Biochemist: A proline sits in a loop near the C-terminus of our target, the Synechocystis protein Ssl1464. What is binding there?

The target is MPEVTFDIVWPDGSEDQFYSPSTVVNQYFQSGQTYELADFVQRSQKSLTLASERVRQVYGRPCSMAIAQLKKIETKAECFSHNPDPKVTIQNIDHD

The starting nanobody is EVQLVESGGGLVQAGGSLRLSCVASGITSDLDFMAWYRQPPGNERDWVATIFFGSTKYADSVKGRFTVSRDNAKNTLYLQMNSLEPEDTATYYCWDYFNKIWGQGTLVTVSS

This is the structural model for those sequences.
């Protein structure tokens, strides 16, 4: 299965890296693009849920790692929910 | 067209309670990421509380006294304000993070 990592910059300038077990994430994000926090979270929900479903179709069970990555994204994003105009930048999307 | 209309403000004595409403009209997705802000007279807008995909977060100054909730059937966000203090005097605004729109505000005056 192809694996994808994506590097992001949070609204405070801090950096994070997240993992998807499917390249479907590339259909939802572009390297170098900046997203509103609300839009970023929604795209993360759709892409990682779909990535988990693709693993289920191949291996018979959902990818718990993809769901854990989504939880990490949501937990961290909530830290910026007091900012009226929070933005997230995709620095890089790497296929390993 | 998305609009936010706040209501429920008024004059209340210290120690009292008010419930503010923010009715969203137009296409709004379940009020998943919404906030309350307030603007004290002569000051900038300050963050009060956020609802964020099923969780809630509050500014330290209102924690334990204010509660945000929503009723998706009525497309309405609420702010329950208890144990009001004079420093809570402000115009209260709701904010929609998806549509990037403010309401017109509702004035809360807390007298000592």
């Amino acid at each position: 299965m192809p694996e994808v990592t994506f590097d992001i910059v949070w609204p405070d300038g801090s950096e994070d890296q997240f993992y998807s077990p499917s390249t479907v994430v590339n259909q939802y994000f572009q390297s170098g693009q900046t997203y509103e926090l609300a839009d970023f979270v929604q795209r993360s929900q759709k892409s990682l849920t779909l990535a988990s479903e693709r693993v289920r179709q191949v291996y018979g069970r959902p990818c718990s790692m993809a769901i854990a990555q989504l939880k990490k994204i949501e937990t961290k994003a909530e830290c910026f929910s007091h900012n009226p105009d929070p933005k997230v930048t995709i620095q890089n999307i790497d296929h390993d | 067209e998305v609009q936010l209309v706040e209501s429920g403000g008024g004059l209340v004595q210290a120690g009292g309670s008010l419930r503010l409403s923010c009715v969203a009209s137009g296409i709004t997705s379940d009020l998943d990421f919404m906030a309350w802000y307030r603007q004290p007279p002569g000051n900038e807008r300050d963050w009060v509380a956020t609802i964020f995909f099923g969780s809630t977060k509050y500014a330290d100054s209102v924690k334990g006294r204010f509660t945000v909730s929503r009723d998706n059937a009525k497309n309405t966000l609420y702010l329950q304000m208890n144990s009001l203090e004079p420093e809570d005097t402000a115009t209260y605004y709701c904010w929609d993070y998806f549509n990037k729109i403010w309401g017109q505000g509702t004035l809360v005056t807390v007298s000592s």

Structural biologist: Binder Y37, W95 and Y97 surround that proline, target P84, numbering each chain sequentially. The site extends onto neighbouring helices. All structures and binding effects here come from computational prediction, not measurement.

Biochemist: Round one is Y97→D in CDR3. The tyrosine hydrogen-bonds to the backbone of target S81 and N83 and lies against N83, P84 and P86. Is predicted binding up, down or flat?

Structural biologist: Sharply down, with no reliable pose. Aspartate probably cannot cover the prolines, and it brings negative charge to an acidic site.

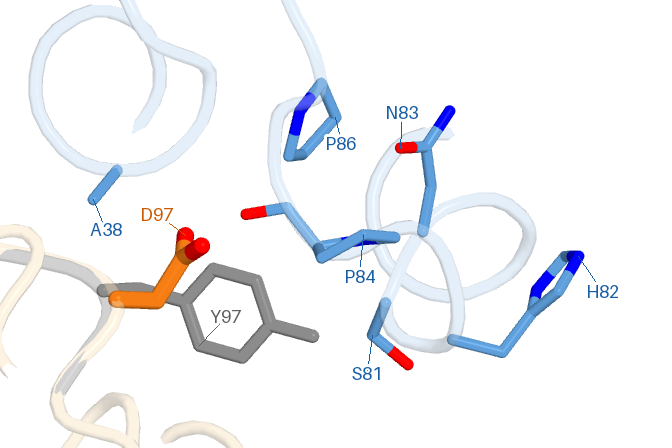
Y97→D overlaid on the parent pose near target S81, N83, P84 and P86, with the old side chain gray, the new orange and the target blue. The close-ups each come from a single predicted structure, whose polar contacts are dashed; the discussion ignores those that don't recur across predictions.

Biochemist: Next, F33→V and W95→L. In CDR1, F33 touches target L37, A38 and S81; in CDR3, W95 contacts P84 and hydrogen-bonds to its backbone. How would you classify this?

Structural biologist: Strongly affinity-reducing, by prediction, with no dependable placement. Both replacements stay hydrophobic but shrink, so either may leave a gap.

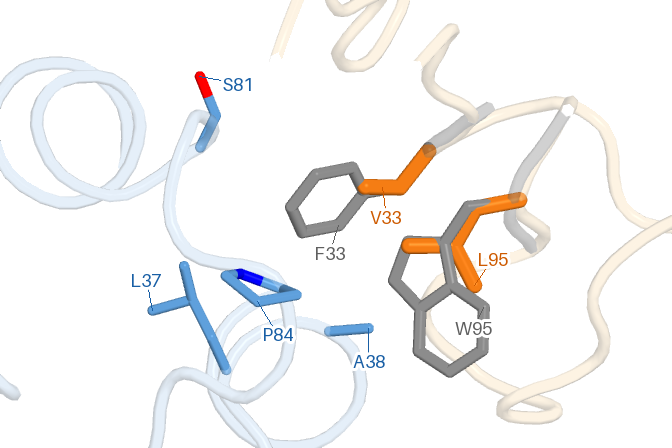
F33→V and W95→L overlaid on the parent pose near target L37, A38, S81 and P84.

Biochemist: F52→Y alters a CDR2 ring resting on target A77 and E78. Is the target held more firmly?

Structural biologist: About as firmly, in the model, so the parent sequence stays. Tyrosine keeps those contacts and hydrogen-bonds to target E74's backbone, while binder K57 switches its backbone bond from C79 to E78. The new bond may merely repay the hydroxyl's lost water.

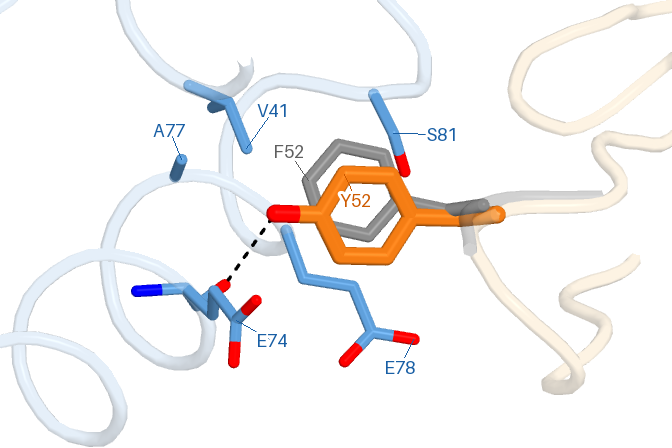
F52→Y beside target E74, A77 and E78.

Biochemist: Now S55→N, Y97→L and K100→L. In CDR2, S55 hydrogen-bonds to target E78, and Y97 covers the proline loop. In CDR3, K100 forms salt bridges with target E36 and D85, near the positive K87. Would the grip loosen?

Structural biologist: Yes, greatly, says the prediction, and the pose becomes uncertain. Leucines supply neither hydroxyl nor charge, but no single change can be blamed.

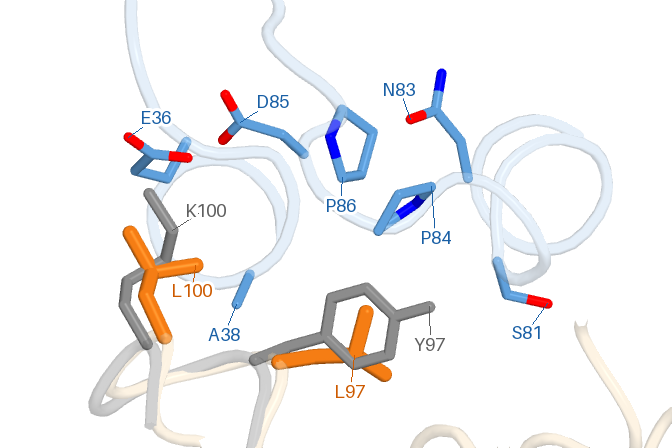
Y97→L and K100→L overlaid on the parent pose near target E36, P84, D85 and P86.

Biochemist: Take F33→M with F98→Q. Both rings touch target A38, and F98, in CDR3, also meets Q42. Which way does binding move?

Structural biologist: Far down, as computed, without a trustworthy pose. Flexible chains may fit this helix less well than flat rings.

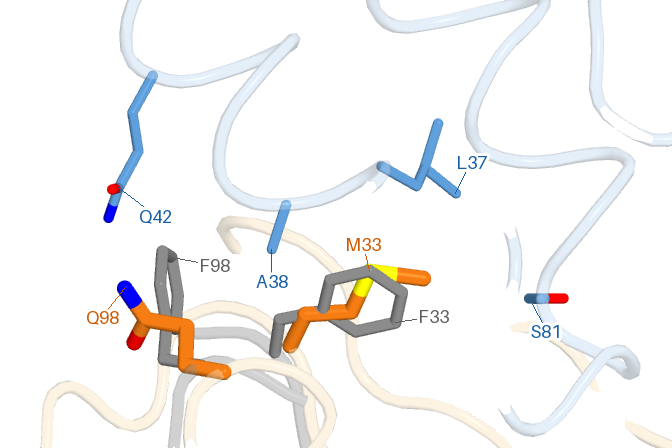
F33→M and F98→Q near target L37, A38 and Q42.

Biochemist: F52→W and K100→R change the ring on target A77 and E78 and the partner of E36 and D85. Enhancing, reducing or neutral?

Structural biologist: Predicted to reduce affinity heavily, with no settled pose. Aromaticity and charge are preserved, so bulk or shape may be the trouble at either position.

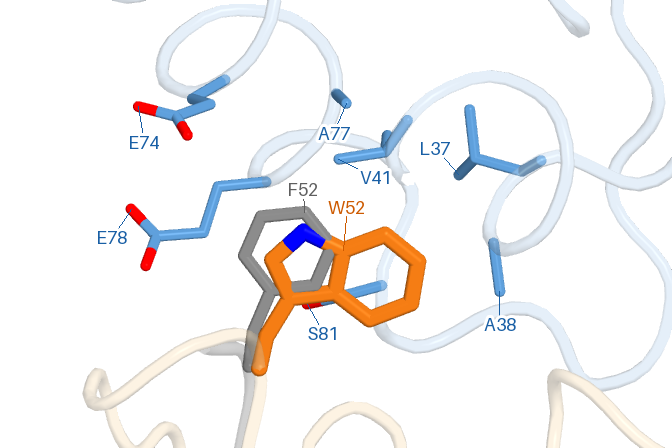
F52→W near target V41, E74, A77 and E78.

Biochemist: What about T50→S with K100→N? In CDR2, T50 touches target S81 and hydrogen-bonds to its backbone; K100 makes the salt bridges. Is binding any firmer?

Structural biologist: No, it is expected to be much weaker, and placement is unreliable. Asparagine cannot form salt bridges, though threonine's missing methyl could also matter.

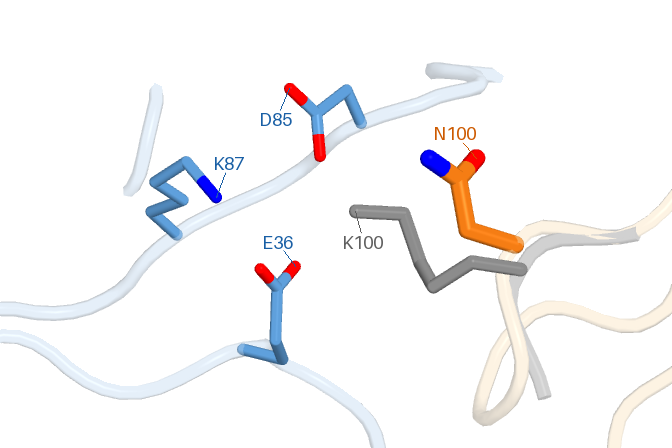
K100→N overlaid on the parent pose near target E36, D85 and K87.

Biochemist: F52→Y returns, on target A77 and E78, with Y97→Q at the proline loop. Does it lose grip?

Structural biologist: Yes, the modelled grip loosens drastically, leaving no credible pose. Since F52→Y alone is neutral, Y97→Q is the likely cause: glutamine can hydrogen-bond but has no ring to lay against proline.

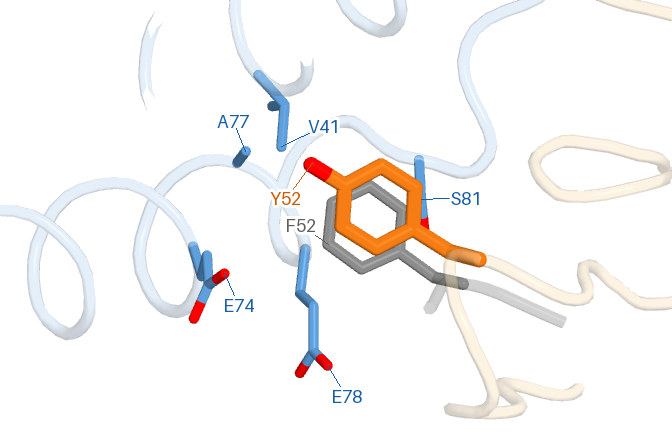
F52→Y near target E74, A77 and E78.

Biochemist: F33→S and T50→I replace two residues touching target S81. Up, down or flat?

Structural biologist: Steeply down in the prediction, with the pose unresolved. One removes a ring and the other a hydroxyl; either loss might suffice.

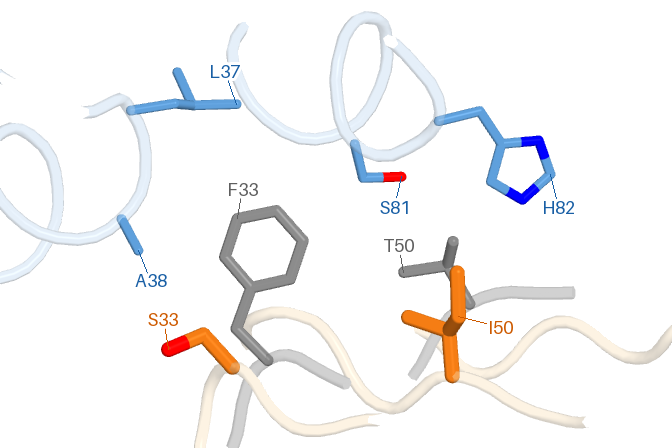
F33→S and T50→I near target L37, A38 and S81.

Biochemist: How would you class S55→Q, at the hydrogen bond to target E78?

Structural biologist: As affinity-reducing, by prediction. Glutamine only grazes E78, suggesting that serine's short reach places its hydroxyl just right.

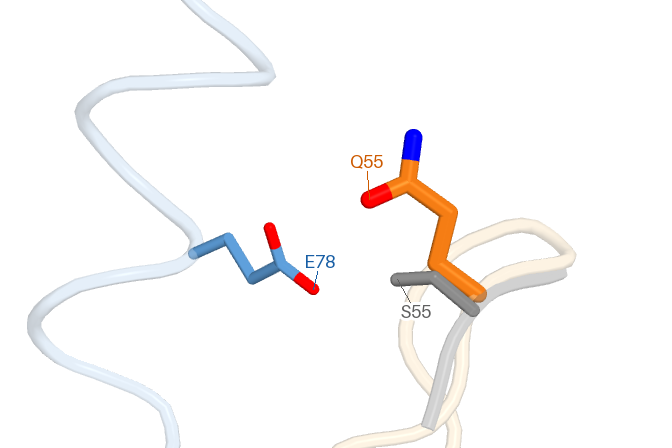
S55→Q beside target E78.

Biochemist: K57→R changes a CDR2 lysine that hydrogen-bonds to target C79's backbone. Is the hold firmer than the parent sequence's?

Structural biologist: Yes, the predicted hold is firmer, and this becomes the parent sequence. Arginine lies against target E78 and C79, hydrogen-bonding to S81 and E78's backbone. Its broad guanidinium group probably engages more of the helix end.

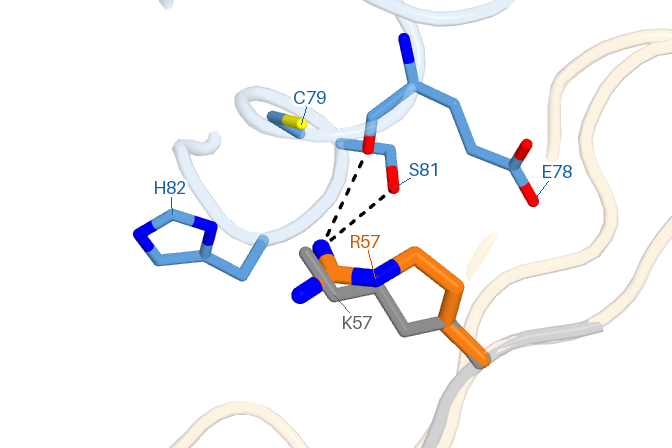
K57→R beside target E78, C79 and S81.

Biochemist: Then D30→N and F53→W. D30, in CDR1, has no lasting target contact; F53, in CDR2, rests on target V41 and Q45. Would the grip slacken?

Structural biologist: No, it is predicted to tighten, and both changes carry forward. W53 keeps the same partners, N30 stays out of contact, and binder R57 loses its backbone bond to E78. A larger ring or less negative charge could help, but the two aren't separated.

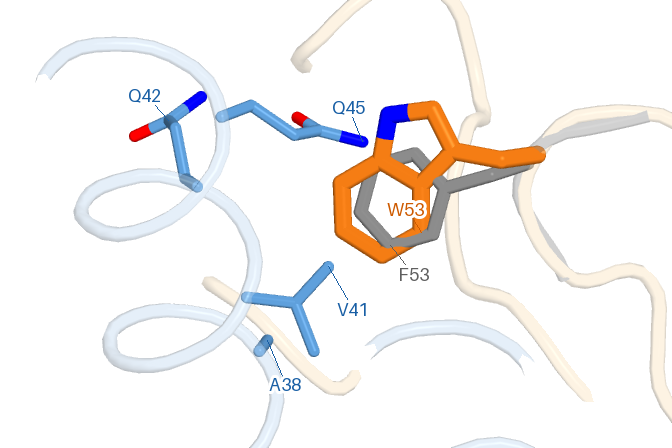
F53→W beside target V41 and Q45.

Biochemist: Consider S29→T, F33→L and F98→H. S29, in CDR1, makes no regular contact; the rings flank target A38. Which direction?

Structural biologist: Markedly down, as modelled. L33 retains only A38, and H98 scarcely reaches A38 and Q42. Binder W47 and F52 pick up target S81, while F52 loses V41. Thinner packing on the helix is the likely cost.

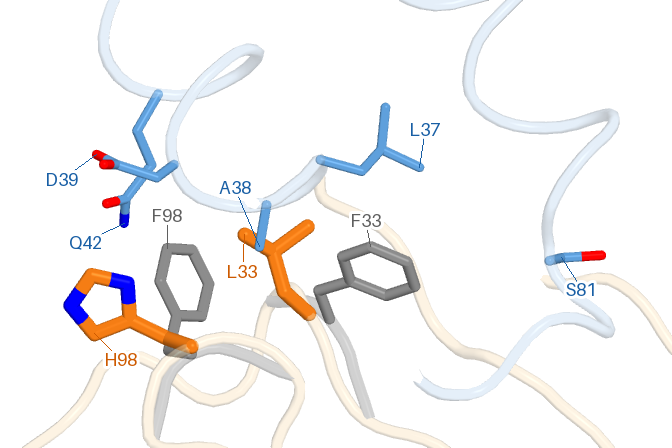
F33→L and F98→H near target L37, A38, Q42 and S81.

Biochemist: S29→T recurs with F52→R and Y97→T. S29 is out of contact, F52 now touches target V41, A77 and E78, and Y97 covers the loop. Your classification?

Structural biologist: Severely affinity-reducing, as computed, with no secure pose. Losing two interface rings plausibly outweighs any attraction between arginine and the nearby glutamates.

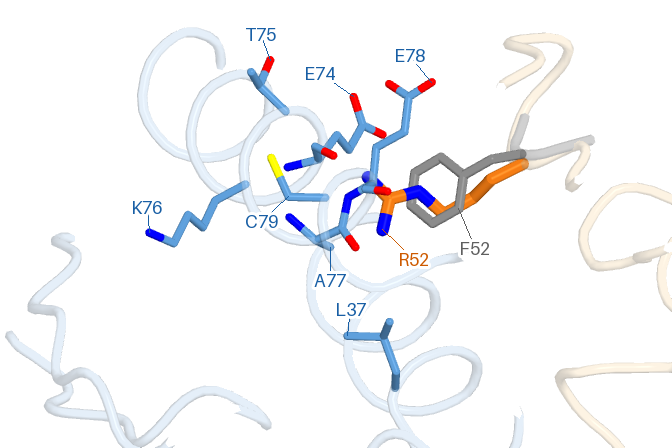
F52→R overlaid on the parent pose near target E74, A77 and E78.

Biochemist: Does Y97→K alone, at target S81, N83, P84 and P86, bind more firmly?

Structural biologist: No, far less firmly by prediction, and without a convincing pose. Both charges fare badly here, suggesting that the loop needs tyrosine's shape and hydrogen bonding.

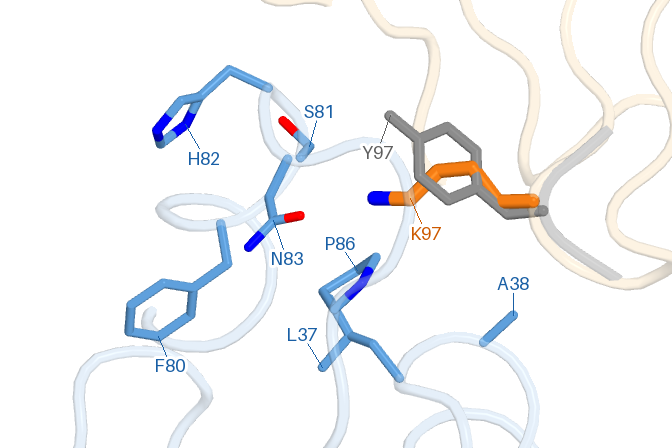
Y97→K overlaid on the parent pose near target S81, N83 and P86.

Biochemist: Now D32→S in CDR1, with G54→R and T56→S in CDR2. Only T56 brushes the target, at E78. Is grip lost?

Structural biologist: No, the computed grip tightens, and all three join the parent sequence. Their contacts are unchanged and don't explain it. A more positive binder may suit this acidic target.

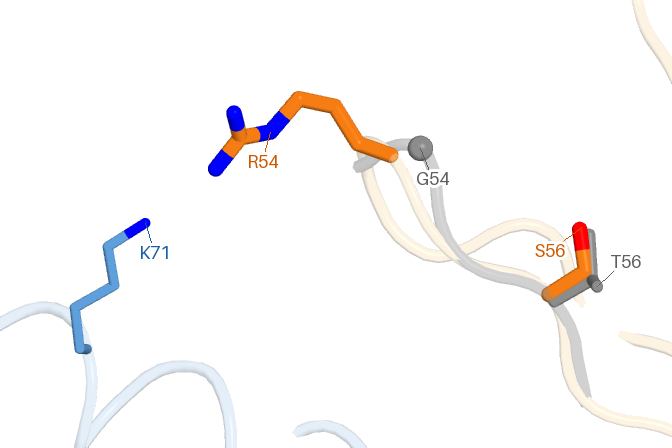
T56→S and G54→R, with target K71.

Biochemist: S55→G removes the side chain that hydrogen-bonds to target E78. Up, down or flat?

Structural biologist: A long way down, in the prediction. Glycine hardly meets E78. Binder W47 and F52 gain target S81, but F33 loses it, and F52 leaves V41 and E74. As with glutamine, the missing hydrogen bond probably matters.

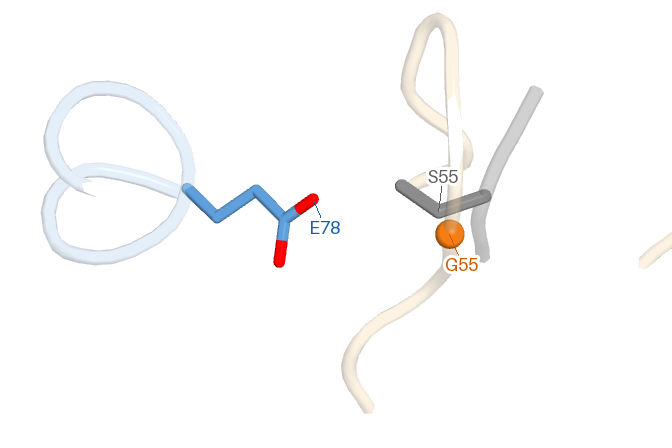
S55→G beside target E78.

Biochemist: Which design comes out best?

Structural biologist: The one carrying D30→N, D32→S, F53→W, G54→R, T56→S and K57→R. It is predicted to bind far better than the start, with a confidently modelled interface, although R57 now retains only its packing on target E78.

Its sequence is EVQLVESGGGLVQAGGSLRLSCVASGITSNLSFMAWYRQPPGNERDWVATIFWRSSRYADSVKGRFTVSRDNAKNTLYLQMNSLEPEDTATYYCWDYFNKIWGQGTLVTVSS

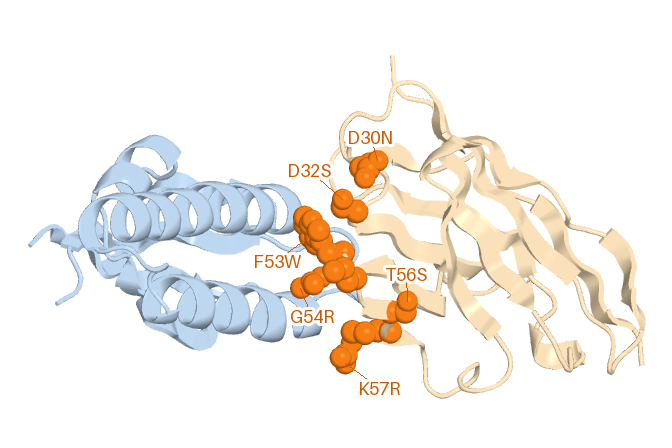
The final complex, target pale blue and binder pale orange, with changed side chains as orange spheres.

Biochemist: So what does this target want?

Structural biologist: The predictions favor aromatic coverage anchored by hydrogen bonds. At the target's proline loop, that means binder Y97 above all, alongside W95 and framework Y37, W47 and W102. On the helices, they favor F33 and F98, phenylalanine or tyrosine at 52, and a large ring at 53. They also favor small hydroxyl residues at 50 and 55, arginine at 57, and lysine at 100 facing target E36 and D85. Less negative charge around the edge may help.

The predictions disfavor charge at 97, lengthening or removing serine's side chain at 55, and trading the core rings for smaller or flexible groups. Evidence is most direct at 55, 57 and 97; most other preferences rest on combined changes or modelled contacts.